The nanobody covered a largely helical patch on bacterial glutamate racemase, together with the loops beside it. The patch offered an aromatic ring, several lysines and an acidic loop residue. All structures and binding outcomes described here were computed, and none was measured in a laboratory.

Target sequence: MNEFPIGIFDSGVGGLTILNSISKVLPNENIIYLSDNINSPYGEKSNQKIEKICYHNSNFLIQKKCKLIVVACNTATTNCINKLRLDFKVPFVGVEPAIKPASFKTKSGKIGVLATTGTLKSKLFNITSNKHTNDISVIEENADELVKLIECGIFEGEKLNSVLIRHLKPMIKMGIDQLVLGCTHFPLISREIKKILPKEINVLESSKAVATQTKAIIEKFNFMNPSGSGKKVFYCNGSTKTLNKILNHKFDVIKI

Starting nanobody: QVQLVESGGGLVQAGGSLRLSCAASGFTFSTGHMHWYRQAPGKEREWVAAIRAKGGRTHYADSVKGRFTISRDNAKNTVYLQMNSLKPEDTAVYYCNVKTLDEYDEVLEYWGQGTQVTVSS

Here is the predicted structure of the unmutated complex.
């Protein structure tokens, strides 16, 4: 079990933000990454369809002998993680919007959440958010179109900036002091987001917390692979263009 | 170890007043966001009031606004809930809650055991 890889899946390239953070805290662990590109984006799909997708992707990673699975997508996590944990024998780590730390840190009493339709409408997101936001205001922005731009390889430039301004300006005007990046894609454009935001608005994302949790679970189950080479294997079931661009063409992406 | 111990509950007639106290230990009290929750028989636990660590900003559920006042004494590591103009609908077990942040930016949450408040008609 120790020598077996960590599995990561996402709808596309967003999970790379999670992979990078895990690699920093677990450099010897081998990783299998599944980009489920043909089903991208998840954020606009029905809950029932996302469940079927999550089960299929989880079975794929189990067949690759993954000892732990990271659901590196906020939409997939919020819609599926509890059922996956019940139905599979390996540990699952999810990605949830950083609502709890944002609600704790806010001084204005107003936080912004930038997320997909599927995340914002999920029962788990709403239950978790309501639990931690009794004494603050949460301003939500549906940013499905940002995911589409990122998956097309657009990480900067005027087209991205005009879309970002349209989503960020209303939240700035409402007086947020914390912005939650509620999709694993959005850290890929965090530099452009921060250029638009007033300096006093803090940006929160979950990749470091997910990596820390992954390490804690690996240690808890004695799954550490100290002799591992840190090998990374990438699978994609659709277009590999944006994935290869982010990887700087340094890895063979196995098309399935 | 974090401990929260509520006191001051009891039986009171409608229109009366009670003051609840929550003595806290095991964390840096001045940095914790303190909350009161309550749970009536057969109902889900509901949020009542909050007082934040810095700035002392207070917030209240609509059902208690104007009647209840939350306060904190950082020197005594104690949070209070002053309950005035009590109604039978206020009958519940009242719980003290604290939210803190650890060194990894994880929010930790701790609960007291609760104190019974009964408001008779």
């Amino acid at each position: 079990m120790n020598e077996f890889p960590i599995g990561i899946f996402d709808s596309g390239v967003g999970g790379l933000t999670i992979l990078n953070s895990i690699s920093k805290v677990l450099p010897n662990e081998n990783i299998i990454y599944l980009s489920d590109n043909i089903n991208s984006p998840y954020g606009e799909k029905s809950n029932q369809k996302i469940e079927k997708i999550c089960y299929h992707n989880s079975n794929f990673l189990i067949q690759k002998k993954c000892k732990l699975i990271v659901v590196a997508c906020n939409t997939a996590t919020t819609n599926c993680i509890n059922k996956l944990r019940l139905d599979f024998k390996v540990p699952f780590v999810g990605v949830e919007p950083a609502i709890k730390p944002a609600s704790f840190k806010t001084k204005s009493g107003k936080i912004g959440v930038l997320a997909t339709t599927g995340t914002l409408k999920s029962k788990l997101f709403n239950i978790t958010s309501n639990k931690h936001t009794n004494d603050i205001s949460v301003i939500e922005e549906n940013a499905d179109e940002l995911v589409k731009l990122i998956e097309c390889g657009i990480f900067e430039g005027e087209k991205l900036n005009s879309v970002l301004i349209r989503h960020l300006k209303p939240m700035i005007k409402m007086g947020i002091d914390q912005l939650v990046l509620g999709c694993t894609h959005f850290p890929l454009i965090s530099r452009e987001i921060k250029k638009i935001l007033p300096k006093e608005i803090n940006v929160l994302e979950s990749s470091k917390a997910v990596a820390t949790q992954t390490k804690a679970i690996i240690e808890k189950f004695n799954f550490m692979n100290p002799s591992g080479s840190g090998k990374k294997v990438f699978y994609c079931n659709g277009s590999t263009k944006t994935l290869n661009k982010i990887l700087n063409h340094k890895f063979d992406v196995i098309k399935i | 170890q974090v401990q929260l111990v509520e006191s001051g509950g009891g039986l009171v007639q409608a229109g009366g007043s009670l003051r609840l106290s929550c003595a806290a230990s095991g964390f840096t009290f001045s940095t914790g966001h303190m909350h009161w929750y309550r749970q009536a028989p057969g109902k889900e636990r509901e949020w009542v009031a909050a007082i934040r660590a810095k700035g002392g900003r207070t917030h209240y559920a609509d059902s208690v606004k104007g009647r209840f006042t939350i306060s904190r004494d950082n020197a005594k590591n104690t949070v209070y809930l002053q309950m005035n103009s009590l109604k039978p609908e206020d009958t519940a077990v009242y719980y003290c809650n604290v939210k803190t942040l650890d060194e990894y930016d994880e929010v930790l949450e701790y609960w007291g055991q609760g104190t019974q408040v009964t408001v008779s008609s």

Residues are numbered sequentially along each chain, rather than by an antibody scheme. Initially, binder H33, L101 and V107 lay against target F104, while binder W47, A50, R52 and H59 surrounded target D135. Each candidate was made from, and compared with, the best design so far, called the reference.

## Candidate 1: position 108

Changing L to Y at position 108, in CDR3, improved the modelled interface. Neither side chain held a steady contact with the target, so the contacts did not explain the gain. Y108 was carried forward.

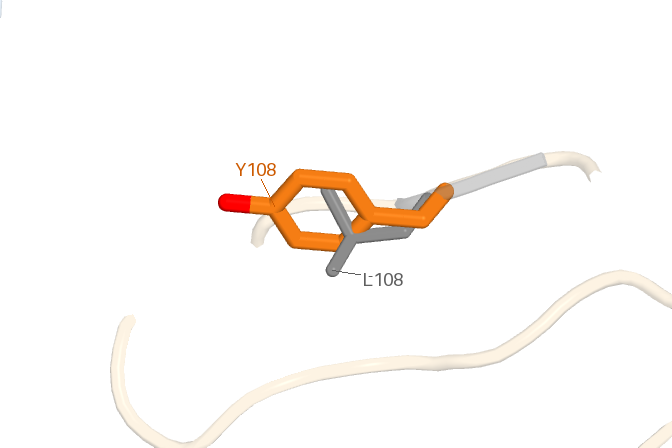
The change from L to Y at position 108, with the old side chain gray and the new one orange; target residues, blue in these close-ups, are too distant to appear here. Each close-up shows one of several predicted models, with close polar atoms joined by dashes; the discussion ignores those that don't recur across predictions.

## Candidate 2: positions 99, 101 and 109

This candidate changed CDR3 from K to R at position 99, L to I at 101 and E to D at 109. Predicted affinity was higher. R99 kept the lysine's contact with target F104 and added a hydrogen bond to the backbone of target K131, plausibly through the longer reach of its guanidinium group. I101 still lay against target F104 and K105 but also met P101, suggesting a better fit for its branched shape. D109, like the glutamate, only grazed target H132. The credit could not be divided, and all three changes entered the reference.

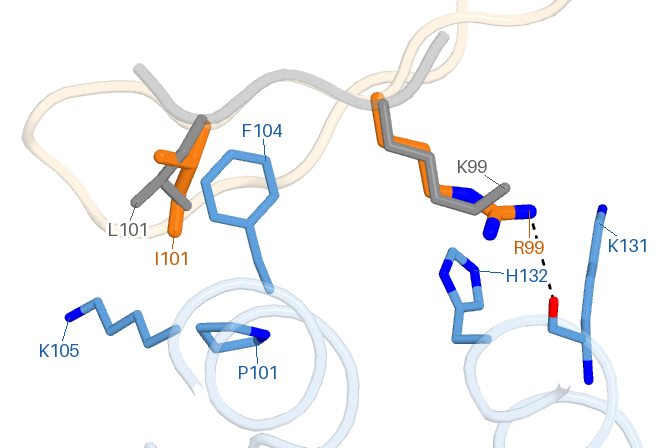
L to I at position 101 and K to R at 99, with target P101, F104, K105, K131 and H132.

## Candidate 3: positions 59 and 101

With H to N at position 59 in CDR2 and I to V at 101, the modelled interaction became much weaker. N59 still touched target D135 but lacked the histidine's hydrogen bond to its backbone. Valine, one carbon smaller than isoleucine, kept target F104 and lost P101 and K105. Either loss could have mattered, and new contacts from binder Y37 and W47 did not compensate. The reference was kept.

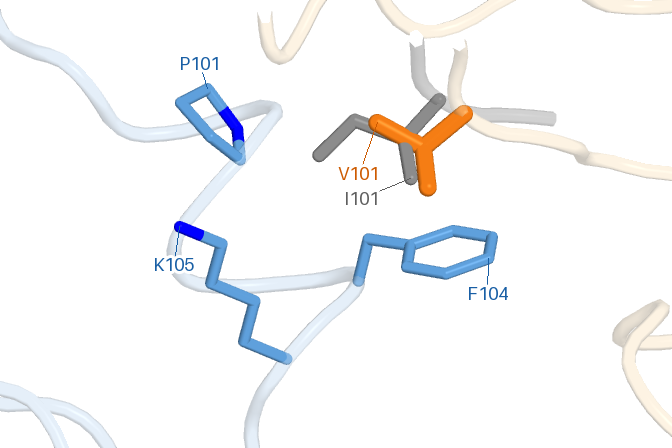
I to V at position 101, beside target P101, F104 and K105.

## Candidate 4: positions 52, 105 and 106

R to N at position 52, D to K at 105 and E to D at 106 were together predicted to weaken binding greatly, and were discarded. No reliable pose emerged, so only the old contacts could be interpreted. In CDR2, R52 had hydrogen-bonded to the backbone of target S103 and F104 and formed a salt bridge with D135, a span probably beyond the short, neutral asparagine. In CDR3, D105 had paired with target K105, which a lysine would be expected to repel. Binder E106 had only brushed target A209.

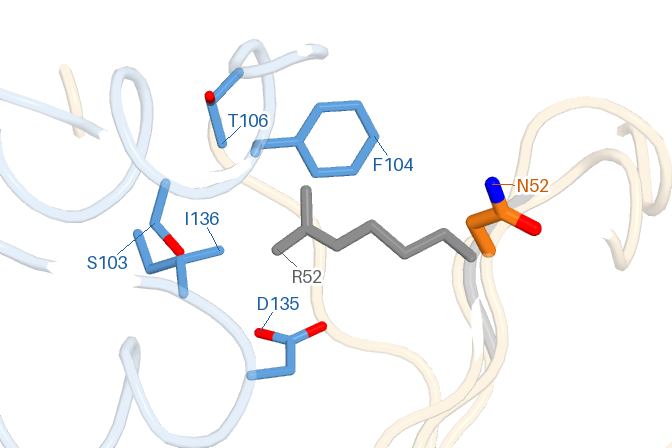
R to N at position 52, laid onto the reference pose, with target S103, F104, T106, D135 and I136.

## Candidate 5: positions 52 and 57

The combination of R to Y at position 52 and R to P at 57, both in CDR2, was far inferior by the score. It too lacked a credible pose and was set aside. Tyrosine could not supply the charge that R52 had presented to target D135. Binder R57 had only skimmed target K107, S108 and G109, but proline might have distorted the binder's loop.

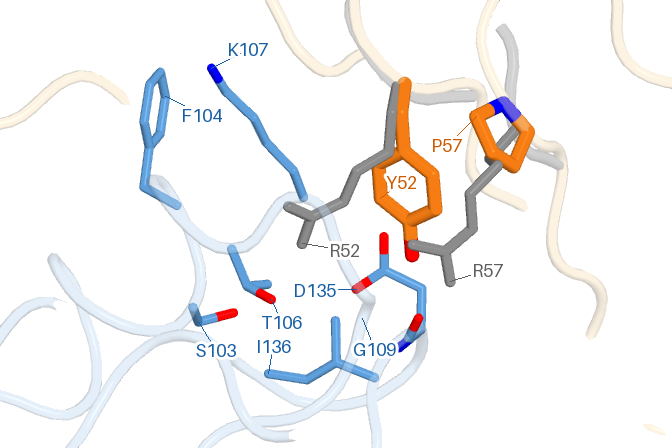
R to Y at position 52 and R to P at 57, laid onto the reference pose near target S103, F104, K107 and D135.

## Candidate 6: positions 52, 59 and 105

Predicted affinity was much lower after R to K at position 52, H to L at 59 and D to N at 105. The binder could not be placed with confidence, and the reference stood. Lysine retained the charge but had fewer hydrogen-bond donors than arginine. Leucine's side chain could not hydrogen-bond to target D135, and asparagine had no charge to pair with target K105. These mild-looking changes may have eroded several polar links at once.

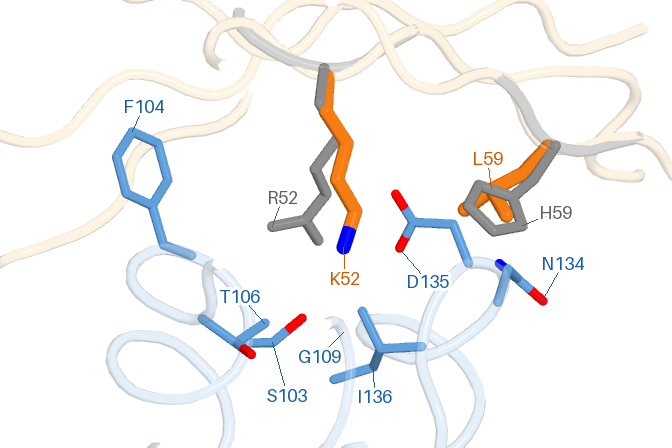
R to K at position 52 and H to L at 59, laid onto the reference pose near target S103, F104, N134 and D135.

## Candidate 7: positions 100 and 105

When CDR3 received T to I at position 100 and D to P at 105, the modelled interface deteriorated sharply, leaving no dependable pose. Binder T100 had made only marginal contact with target F104. Proline removed the carboxylate that had paired with target K105 and may also have constrained the loop. Neither change was kept.

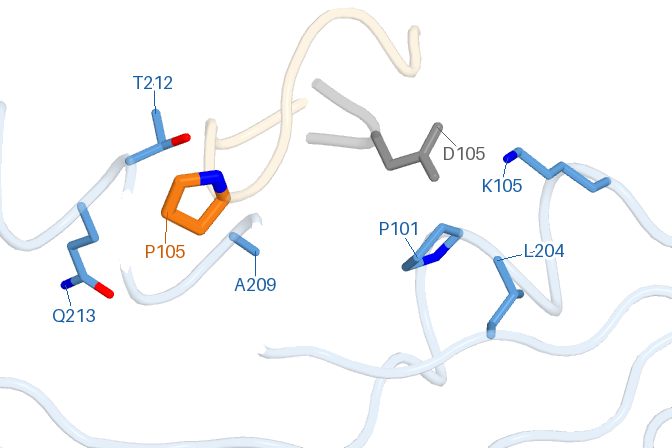
D to P at position 105, laid onto the reference pose near target P101, K105, L204 and A209.

## Candidate 8: positions 35 and 54

H to Y at position 35 in CDR1, with K to G at 54 in CDR2, was predicted to strengthen binding. The histidine had made no steady target contact, whereas the longer tyrosine rested against target D135, as binder W47 now did too. Position 54 had no lasting contact in either form, although glycine might have eased the loop's turn. Both changes were adopted, their separate contributions unknown.

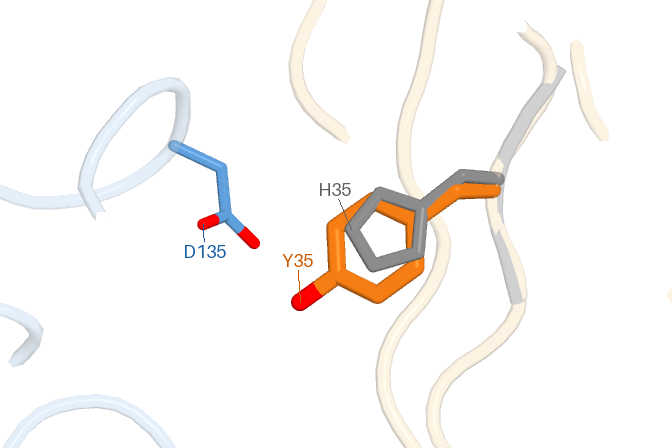
H to Y at position 35, next to target D135.

## Candidate 9: positions 35, 101 and 103

Changing Y to H at position 35, I to L at 101 and E to P at 103 made the modelled interaction far weaker. H35 scarcely reached target D135, L101 retained only target F104, and position 103 remained off the interface. Binder D105 lost its salt bridge and V107 its contact with target P101, suggesting that CDR3 had shifted. Added hydrogen bonds from binder R52 and H59 did not offset this, and the reference remained.

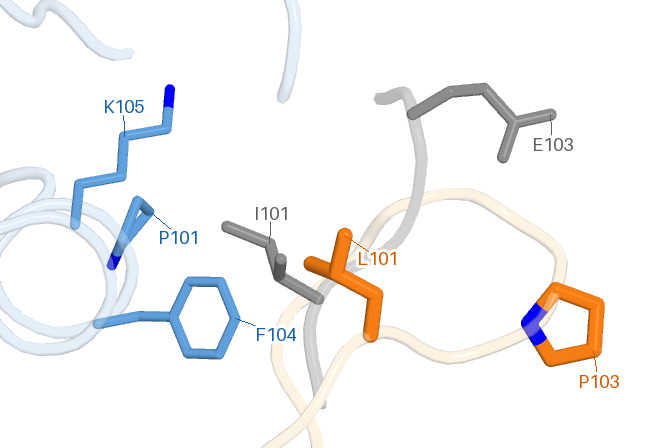
I to L at position 101 and E to P at 103, with target P101, F104 and K105.

## Candidate 10: position 104

Y to F at position 104 of the binder left predicted affinity essentially unchanged. This CDR3 tyrosine had no steady target contact, and phenylalanine merely brushed target T212, so the hydroxyl seemed dispensable. The reference kept its tyrosine.

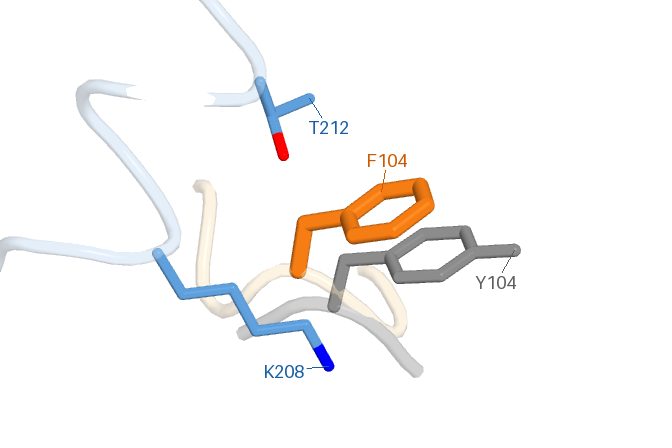
Y to F at binder position 104, near target K208 and T212.

## Candidate 11: positions 57, 99 and 101

A large drop in predicted affinity followed R to K at position 57, R to K at 99 and I to V at 101. Position 57 stayed peripheral. K99 lost the arginine's hydrogen bond to target K131 and made only slight contact with F104 and H132, while V101 again lost target P101 and K105. The weakened CDR3 contacts offered the likeliest explanation, despite a new hydrogen bond from binder Y35 to target D135. The candidate was dropped.

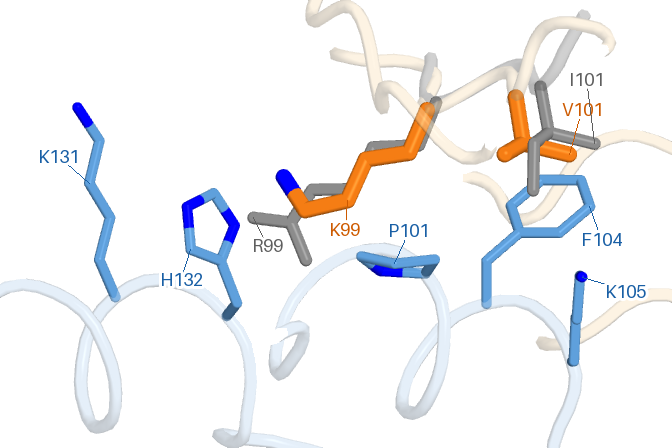
R to K at position 99 and I to V at 101, with target P101, F104, K105, K131 and H132.

## Candidate 12: positions 35 and 57

With Y to W at position 35 and R to Q at 57, the modelled interface deteriorated greatly, and the reference was retained. W35 made only glancing contact with target D135, perhaps because its bulkier ring fitted poorly. Q57 grazed target K107 as arginine had. These small differences did not readily explain so large a loss.

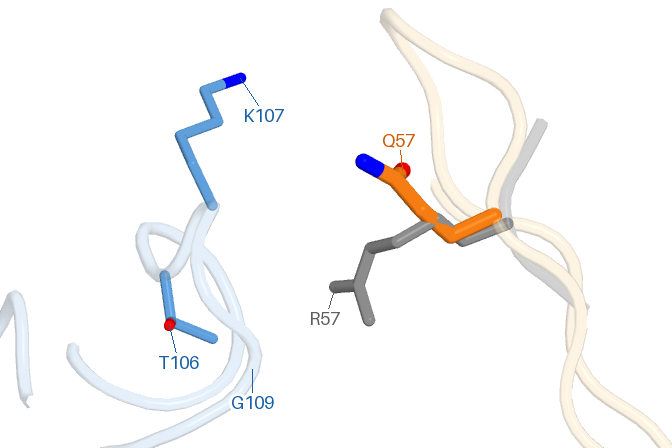
R to Q at position 57, near target T106, K107 and G109.

## Candidate 13: positions 35 and 57

Y to H at position 35 and R to K at 57 gave a candidate about level with the reference by the score, and it was not adopted. Neither new residue held a steady target contact. Binder Y35 therefore seemed inessential, and the losses in candidates 9 and 11 probably arose from their CDR3 changes.

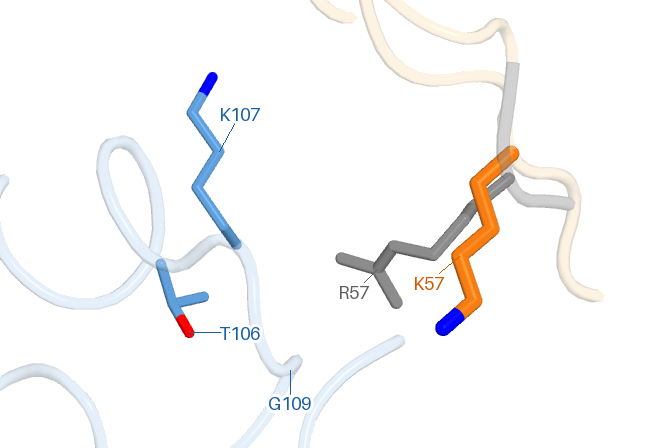
R to K at position 57, near target T106, K107 and G109.

## Candidate 14: positions 35, 101 and 105

Y to F at position 35, I to L at 101 and D to T at 105 were predicted to weaken binding severely. F35 hardly met target D135, L101 again kept only target F104, and neutral T105 lost the salt bridge to target K105. Binder R99 also exchanged its backbone partner, target K131, for H132 and came away from F104, consistent with a rearranged CDR3. None of the changes was retained.

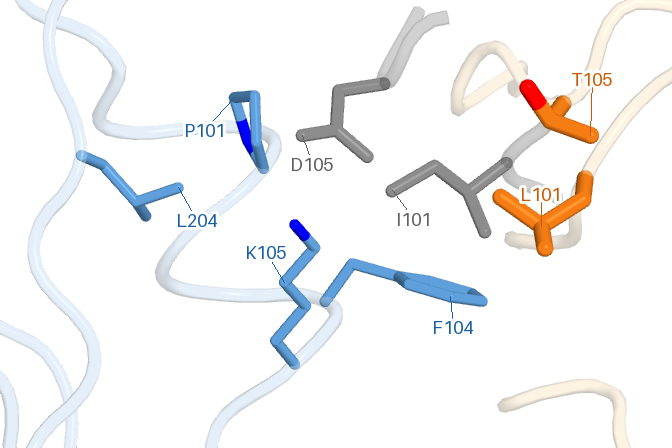
I to L at position 101 and D to T at 105, with target P101, F104, K105 and L204.

## Candidate 15: position 52

On its own, R to W at position 52 weakened the modelled interaction. Tryptophan spread across target T106, K107, G109, D135 and I136 and hydrogen-bonded to D135, as did binder Y35. However, the arginine's salt bridge to D135 and its hydrogen bond to the S103 backbone disappeared. Broader packing apparently could not replace them, and R52 was kept.

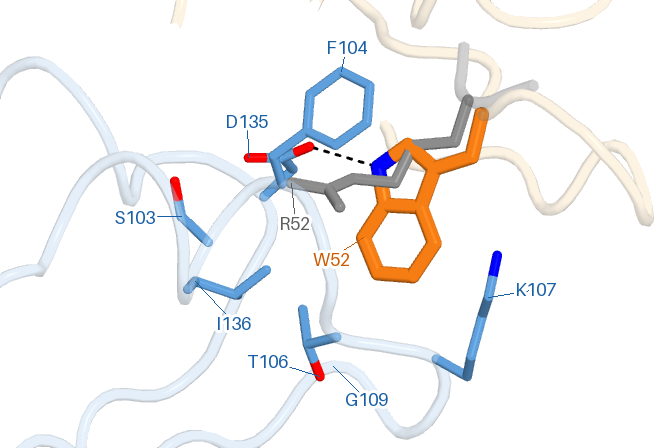
R to W at position 52, with target S103, F104, T106, K107, G109, D135 and I136.

## The final design and the target's preferences

Candidate 8 was the best overall, carrying Y35, G54, R99, I101, Y108 and D109. Its predicted affinity was far higher than that of the starting nanobody, although its modelled interface was only moderately confident.

Final nanobody: QVQLVESGGGLVQAGGSLRLSCAASGFTFSTGHMYWYRQAPGKEREWVAAIRAGGGRTHYADSVKGRFTISRDNAKNTVYLQMNSLKPEDTAVYYCNVRTIDEYDEVYDYWGQGTQVTVSS

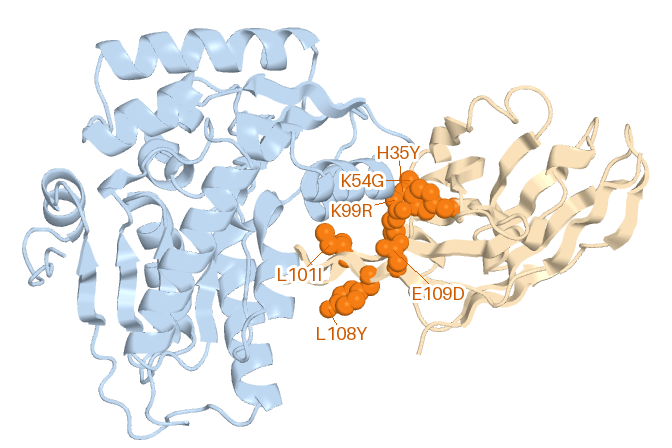
The final complex, with the target pale blue, the binder pale orange and the side chains that differ from the start shown as orange spheres.

The predictions favored a binder that held both the helical patch around target F104 and the loop at D135. On the helical side, they favored isoleucine at binder position 101 to span target P101, F104 and K105, arginine at 99 to reach the K131 backbone, and aspartate at 105 to pair with K105. Binder H33 and V107 completed this surface but were never varied. At target D135, they favored arginine at binder position 52, supported by W47, A50 and H59. Tyrosine or histidine appeared acceptable at binder position 35, arginine or lysine at 57, and tyrosine or phenylalanine at 104.

The predictions argued against replacing binder R52, removing or reversing the charge at 105, and substituting valine or leucine at 101. Of these, only position 52 was tested alone, so the other preferences remained inferences from combined changes.